Minibinder variants against inosine-5'-monophosphate dehydrogenase

The target was a sequence from inosine-5'-monophosphate dehydrogenase, an enzyme of guanine nucleotide synthesis. Its site was a mostly helical surface, with a hydrophobic patch bordered by charged residues.

Target sequence: MTSSVRQLILAKGNRVHTISPEATVFEALERMAMYDIGALVVVEGERVVGIFSERDYARKVVLVGRVSRETKVREIMTDEVITVSPDTTVGECMAIMTGKRVRHLPVMEGERLAGLISIGDVVKAIMSEQEFMIAELESYITGSR

Starting minibinder, 79 residues: HMSAKEQRVELFGRESDALRRRLVARGASAVGRLAADILLALMRKRLIADEDDTDPDDVDDFRLLLGDVIDALEDEILQ

In silico complex, binder last:
């Protein structure tokens, strides 16, 4: 059975953490640390305008020598946002991530931000889909159940 | 000198072998190692297109994406 984004969000929890593009990178890092998360959806009012991740911080702030207290999220965020719906399959998410080279997909239900999924979430979901097949193969090979 | 596709295949092979060695060293079960082989085969198919692509930036982006995939596989198998 092919898993959907709806099922993935239910399994991981559907809380989505956001931040303003006018916030500092330092404020974004504080929020990520507070909730133990690696990415935030950047919103302007109710509109999704970007994604800010630990990768953006490492590559666009630290390695460049910028100061997190003086840099706004909008200056270094990923602003090419591709979204999916709760009905999108996990396999389709993997295809989008690989084809468009994105690591996070905000989940939109209509105009509502319903979640955020990562490449790690997608890989784990694909592995879960294979668990029964792997268990059946092991049983057949070893003759045990 | 290798094409972009050949570089991605070679890099995928190298990182897959490294993952397998780490799984053995860290005590992954026989079922976990079988799962890794199956999942690596599936991920190779999804990560490497059949058509040749000579964009050098594509290979760099692939390396980073591959790292994320490998890390997720390793974490899940070893938990």
């Amino acid at each position: 059975m092919t898993s959907s984004v709806r099922q993935l969000i239910l399994a991981k929890g559907n809380r989505v953490h956001t931040i303003s593009p006018e916030a500092t990178v330092f404020e974004a890092l504080e929020r990520m640390a507070m909730y133990d998360i690696g990415a935030l959806v950047v919103v302007e009012g109710e509109r999704v305008v970007g994604i800010f991740s630990e990768r953006d911080y490492a590559r666009k702030v630290v390695l460049v020598g910028r100061v997190s207290r003086e840099t706004k999220v909008r200056e270094i965020m990923t602003d090419e946002v591709i979204t999916v719906s709760p009905d999108t399959t996990v396999g389709e998410c993997m295809a989008i991530m690989t084809g468009k080279r994105v690591r996070h997909l905000p989940v939109m239900e209509g105009e509502r931000l319903a979640g955020l999924i990562s490449i790690g979430d997608v890989v784990k979901a694909i592995m879960s889909e294979q668990e029964f097949m792997i268990a059946e193969l092991e049983s057949y090979i070893t003759g045990s159940r | 000198h290798m094409s972009a596709k050949e570089q991605r295949v070679e890099l995928f092979g190298r990182e897959s072998d490294a993952l397998r060695r780490r799984l053995v060293a860290r005590g992954a079960s026989a079922v976990g190692r079988l799962a890794a082989d199956i999942l690596l085969a599936l991920m190779r198919k999804r990560l490497i297109a059949d058509e040749d692509d000579t964009d050098p930036d594509d290979v760099d982006d692939f390396r980073l994406l591959l790292g994320d995939v490998i890390d997720a596989l390793e974490d899940e198998i070893l938990q």

All structures here were predicted, and every verdict on binding was computed from their interfaces, not measured.

At the start, binder helix 2 ran along target M94, I126, M127, Q130, I134 and E138. Helix 3 covered target I119, V123 and M127 and formed salt bridges with target R101 and R103. Each variant was built on and compared with the current lead, initially this starting design.

The combination R46->H, A72->T and E76->R left computed binding about level and was not kept. On helix 2, H46 retained the arginine's contact with target M94 and added I126. On helix 3, T72 reached beyond target V123 to K124 and M127, while R76 exchanged target M127 for a salt bridge with E131. Binder M43 gained target V123 as binder L73 lost it. A level result for a group can conceal opposing effects.

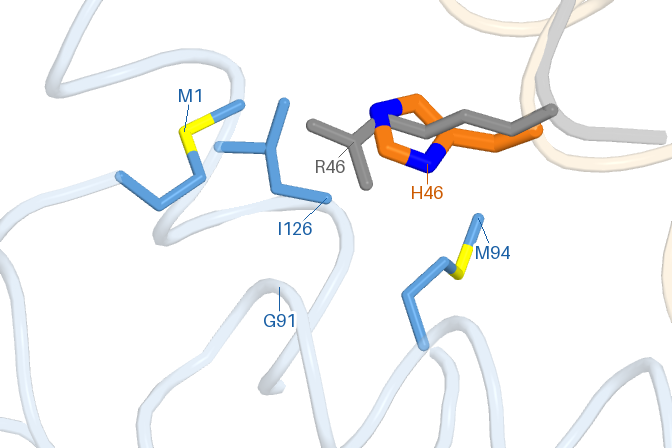
R46->H near target M94 and I126, with the old side chain in gray, the new one in orange and target residues in blue. Throughout, dashed lines are the polar contacts of just the one model drawn; the description keeps to bonds found in a majority of the models.

E76->R alone also made little difference to predicted binding, and the current lead stayed. The glutamate had rested against target M127. The variant could not be placed reliably on the target, so there were no new contacts to interpret.

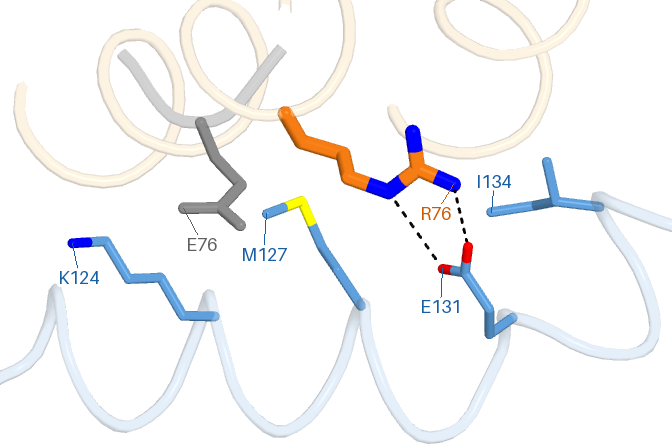
E76->R with target K124, M127, E131 and I134.

With L73->V, on helix 3, computed binding held steady. Leucine had touched target V123 and M127, whereas the shorter valine reached only M127. Binder M43 and L47 picked up target V123 and M94 respectively, and binder L64 lost a backbone hydrogen bond to target R103. Gains and losses may have balanced, and leucine was retained.

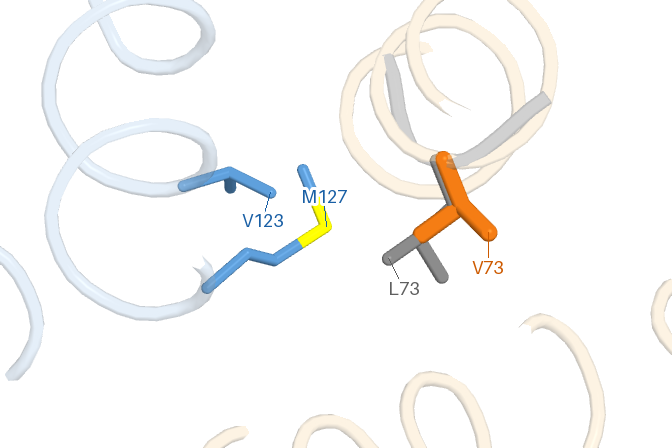
L73->V beside target V123 and M127.

A72->T by itself gave a better predicted binder, which became the current lead. Alanine had met only target V123, and threonine extended that contact to K124. Its slightly larger, branched side chain probably filled spare room between helix 3 and the target. Elsewhere, binder I38 gained target L137, and the backbone hydrogen bond between binder L64 and target R103 disappeared.

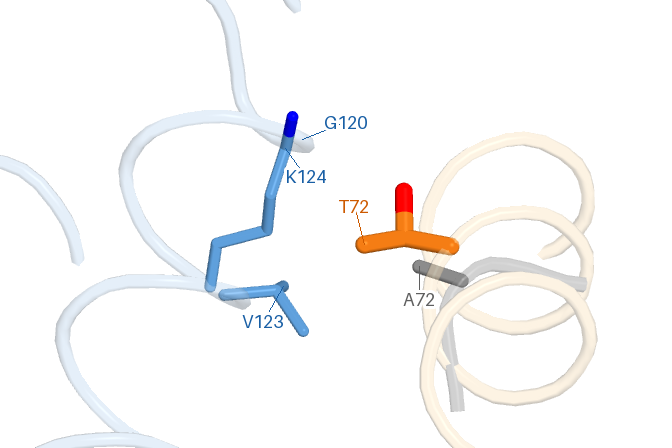
A72->T beside target G120, V123 and K124.

With R46->L, L64->K and D68->K, computed binding went down sharply, and the variant was dropped. In the current lead, R46 touched target M94, L64 on helix 3 lay against target R55 and R103, and nearby D68 paired with target R103 while touching I119. The variant had no dependable pose. Placing lysines opposite arginines plausibly replaced attraction with repulsion, although no single mutation could be blamed.

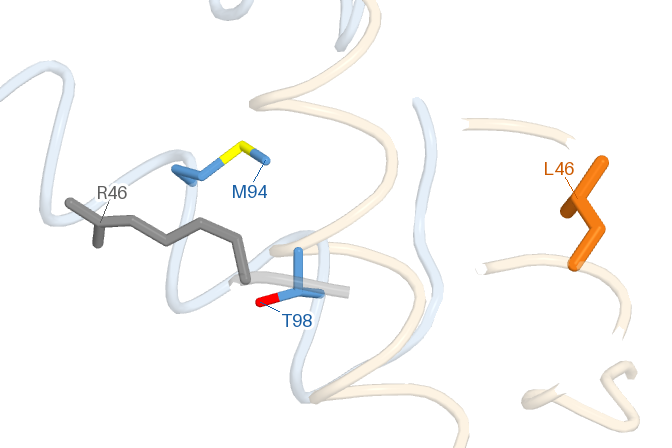
R46->L near target M94 and T98, with the variant laid onto the earlier design's pose.

E76->R, now in the presence of T72, produced a poorer predicted binder and was rejected. Glutamate had lain against target K124 and M127. Arginine kept M127 and bridged to target E131 but left K124, and binder V69 lost target I119. The new salt bridge apparently did not repay those losses. The same mutation had been neutral in the starting design, so its effect seemed to depend on context.

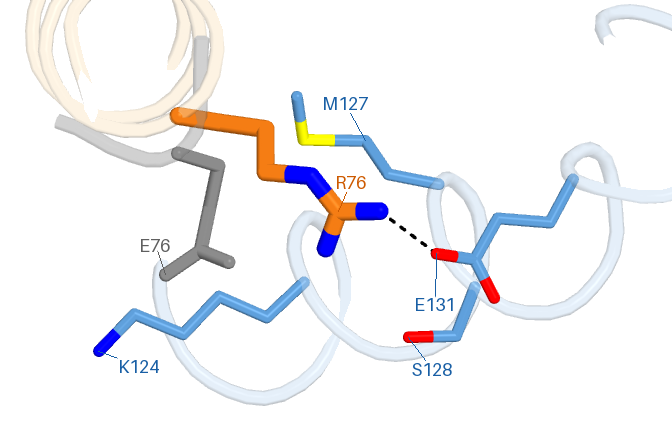
E76->R among target K124, M127, S128 and E131.

R46->H raised computed binding and joined T72 in the current lead. Histidine preserved the contact with target M94 and added a backbone hydrogen bond with target T98. A compact, largely neutral ring may suit this spot better than a long, charged arginine. The earlier level result for these two mutations plus E76->R was consistent with R76 cancelling their benefit.

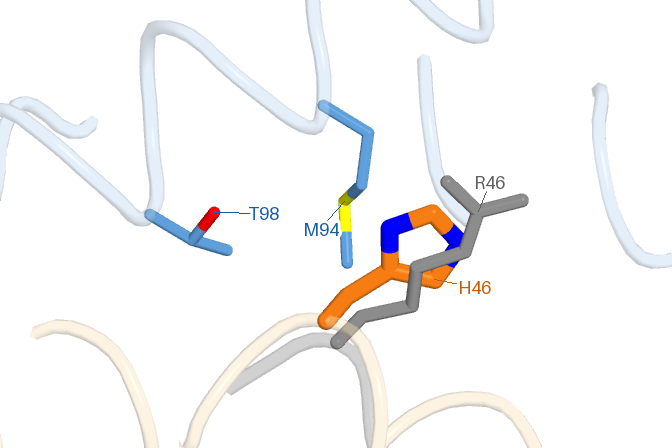
R46->H beside target M94 and T98.

The L65->S variant was a far poorer predicted binder and was discarded. From helix 3, leucine had nestled among target T98, R101, R103 and I119, but serine held no lasting contact. The binder shifted, its L34 and I38 losing target I141 and L137 while its L39 gained target I126. A small polar side chain probably could not replace leucine as a hydrophobic anchor in this pose.

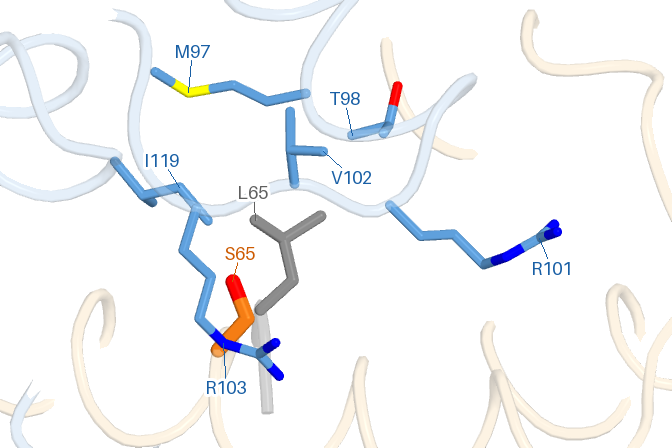
L65->S among target T98, R101, R103 and I119.

T72->Q sent computed binding down, so threonine stayed. Both side chains touched target G120, V123 and K124, and the contacts therefore did not explain the difference. Since threonine had also beaten alanine, the space may favor a modest, branched residue over a tiny or a long, flexible one.

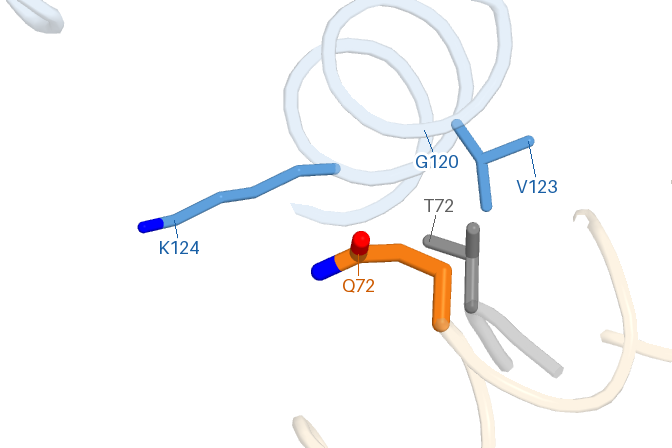
T72->Q beside target G120, V123 and K124.

I38->V, on helix 2, left predicted binding essentially unchanged and was not adopted. Isoleucine had leaned on target M133 and L137, and valine, one carbon smaller, only grazed them. Binder L64 also lost target R59. These contacts seemed to contribute little.

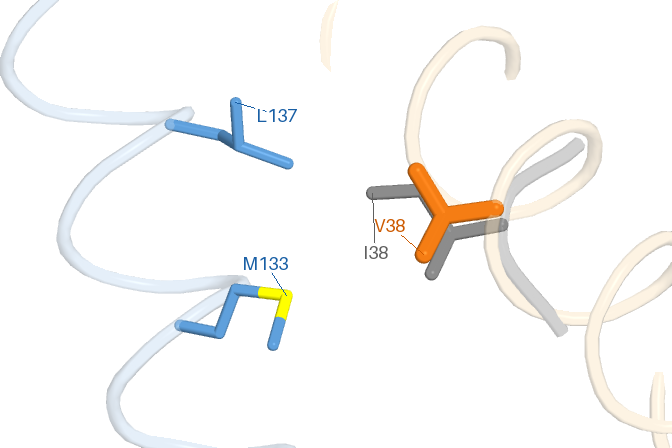
I38->V near target M133 and L137.

Together, A30->S, D58->K and L65->S gave about the same computed binding as the current lead, which stayed in place. Position 30, on helix 2, had no stable target contact before or after. On helix 3, K58 gave up the aspartate's salt bridge with target R101. S65 lost the leucine's contacts with target R103 and I119, but touched T98 and R101 and hydrogen-bonded to the T98 backbone. The binder sat in a different pose, which may explain why serine was tolerated here despite its heavy cost alone.

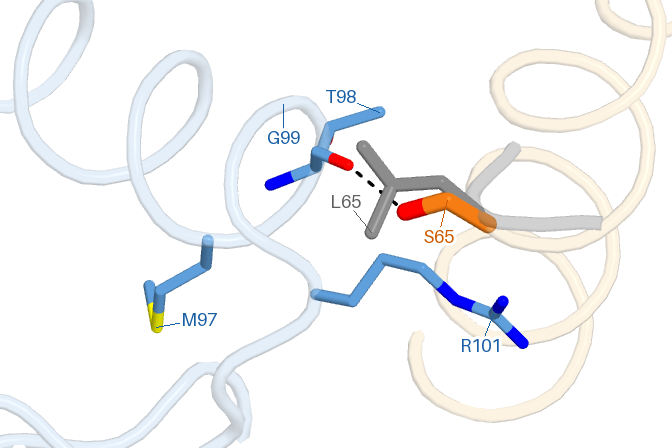
L65->S near target M97, T98, G99 and R101, with the old binder laid onto the new pose.

G13->D, A30->P and E76->R made a much poorer predicted binder, and none was carried forward. Neither G13 on helix 1 nor A30 had steadily touched the target, while E76 had met target K124 and M127. No trustworthy pose emerged for the variant. Proline may have disturbed helix 2, and R76 had been unfavorable once before, but their effects could not be separated from each other or from that of D13.

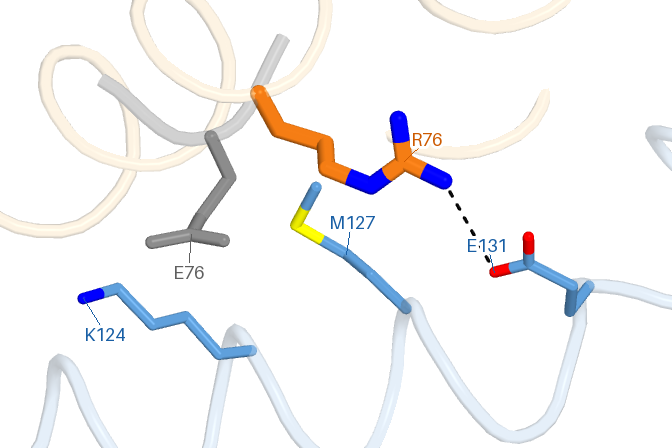
E76->R with target K124, M127 and E131.

With L39->V on helix 2, computed binding went up by a large margin, and the variant became the current lead. Leucine had touched target M127, whereas valine settled against V123 and I126. Binder M43 gained target T98, and binder H46 now pressed against target A95 and T98. Meanwhile, binder L34, I38 and L42 lost target I141, L137 and Q130 respectively. The shorter side chain probably let helix 2 seat more snugly on the hydrophobic patch, outweighing losses farther out.

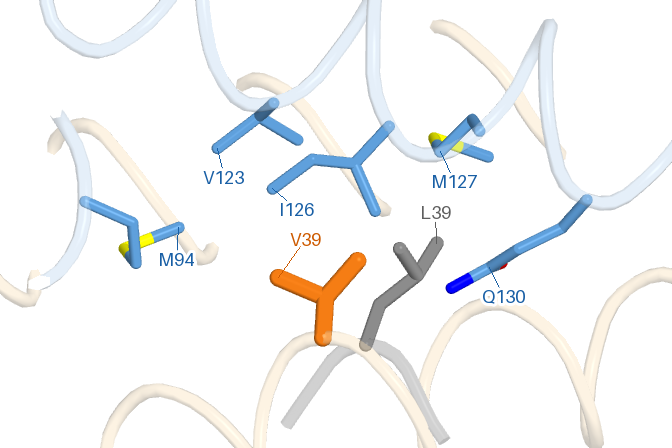
L39->V near target V123, I126 and M127, with the old binder laid onto the new pose.

D61->N, on helix 3, gave neither a better nor a poorer predicted binder and was set aside. Aspartate had only brushed target R101. Asparagine made fuller contact with it, and binder R8 also came against it. However, binder D50 lost target G99 and its salt bridge with R101, and binder L64 lost target R103, perhaps offsetting any gain.

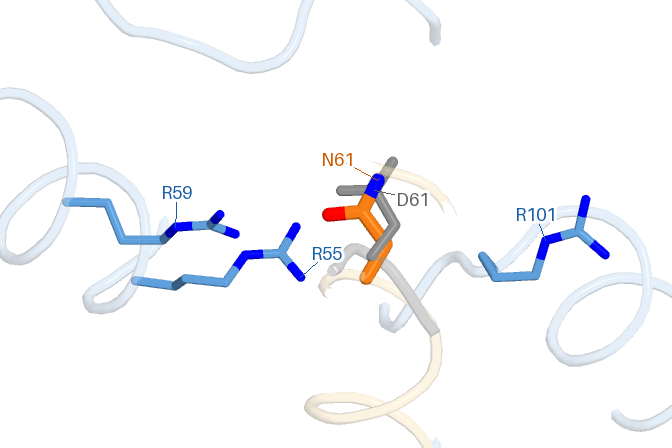
D61->N near target R55, R59 and R101.

L73->I hardly moved computed binding, and leucine again stayed. Like valine earlier, isoleucine kept target M127 and let go of V123. Binder D50 also lost target G99. All three aliphatic residues appeared adequate at position 73, suggesting that its reach to target V123 was dispensable.

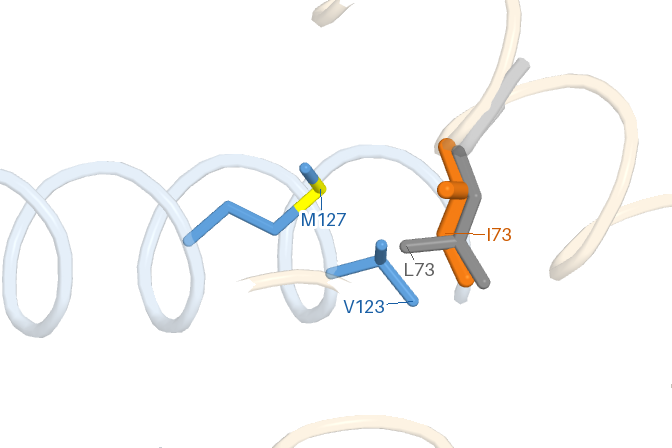
L73->I beside target V123 and M127.

E76->D had no clear effect on predicted binding and was not retained. The shorter acid lost target K124 and M127 and sat near the like-charged target E131. Binder A35 and V39 took up contact with target M127, possibly compensating, while binder D50 lost target G99.

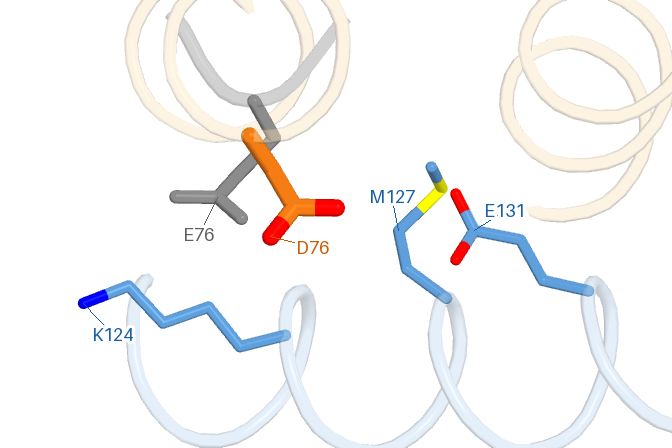
E76->D with target K124, M127 and E131.

The A25->R variant roughly matched the current lead in computed binding and did not replace it. Neither side chain at this helix 1 position engaged the target consistently, which probably explained the tolerance for added bulk and charge. The contact between binder D50 and target G99 was again lost without evident cost.

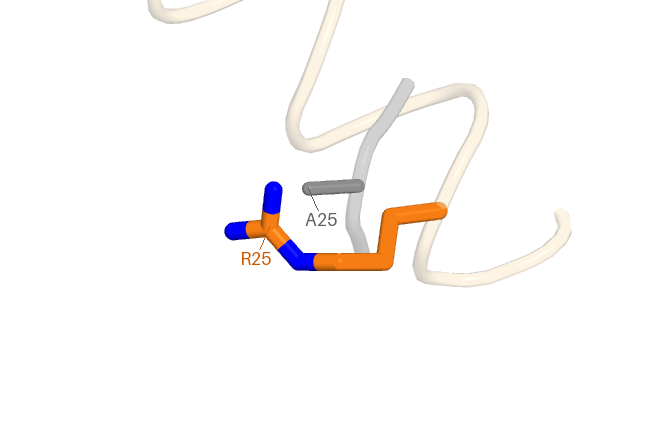
A25->R, with no target residue close enough to be drawn.

After D68->E, on helix 3, computed binding stayed much as it was, and aspartate was kept. It had formed salt bridges with target R55 and R103 while resting on I119. The longer glutamate held on to R103 and I119 but not R55. Binder D50 and L64 lost target G99 and R103 respectively. An acid of either length seemed sufficient for pairing with target R103.

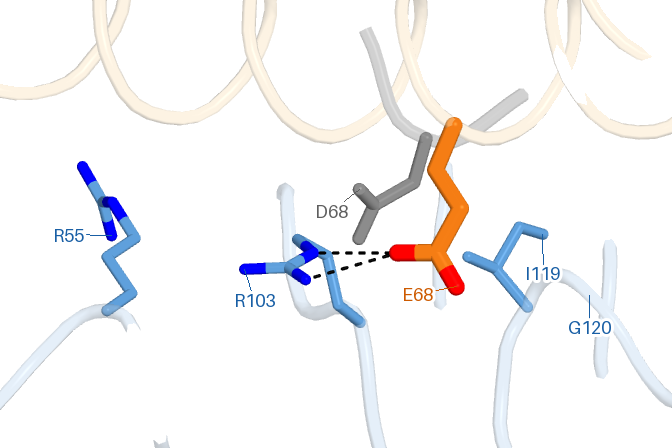
D68->E among target R55, R103, I119 and G120.

V31->K, D50->S and D53->S yielded a better predicted binder, and all three entered the current lead. On helix 2, K31 kept the valine's contact with target I134 and added a salt bridge to E138, a pairing suited to lysine's hydrocarbon stem and charged tip. In the binder's loop, both aspartates had formed salt bridges with target R101. The serines only skimmed it, and contact between position 50 and target G99 faded, while binder R8 came against target R101. The gain could have come from the lysine, the less acidic loop or both.

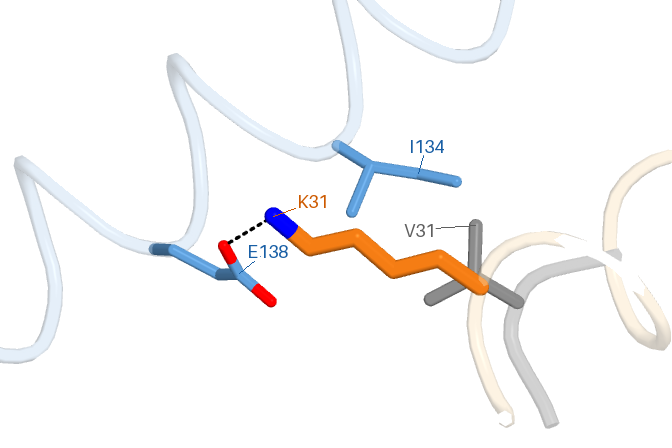
V31->K beside target I134 and E138.

This variant was the best overall, a far better predicted binder than the start, with a confidently modelled interface. It carried V31->K, L39->V, R46->H, D50->S, D53->S and A72->T.

Final minibinder: HMSAKEQRVELFGRESDALRRRLVARGASAKGRLAADIVLALMRKHLIASEDSTDPDDVDDFRLLLGDVIDTLEDEILQ

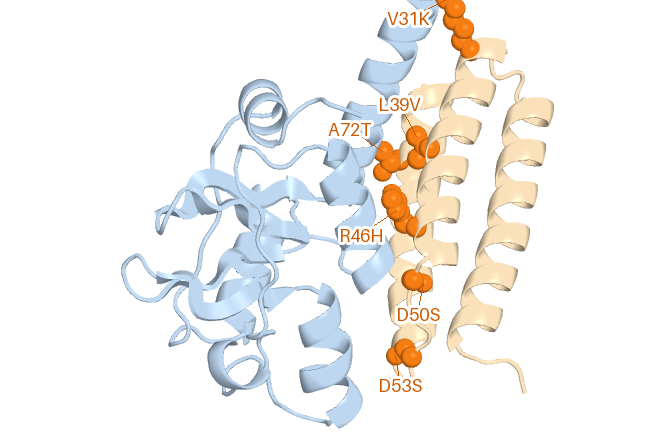
The whole final complex, with the target in pale blue, the binder in pale orange and the side chains that differ from the start as orange spheres.

Overall, the predictions favored closely fitting side chains over the target's hydrophobic patch. Three binder choices helped as single mutations: a short valine at 39 against target V123 and I126, a compact histidine at 46 against target M94, A95 and T98, and threonine at 72 against target G120, V123 and K124. Binder L65 appeared to anchor this pose at target M97, R103 and I119, while position 73 accepted leucine, isoleucine or valine against target M127.

Around the patch, the favored design largely complemented the target's charges. Binder D57, D58, D60, D61 and D68 faced the cluster of target R55, R59, R101 and R103, though not every acid was needed, and binder K31 met target E138, though it was never tested alone. The predictions argued against serine as a lone change at 65, glutamine at 72 and, beside T72, arginine at 76. Less certainly, since they came only in combinations, lysines at 64 and 68 and a proline in helix 2 also looked worth avoiding.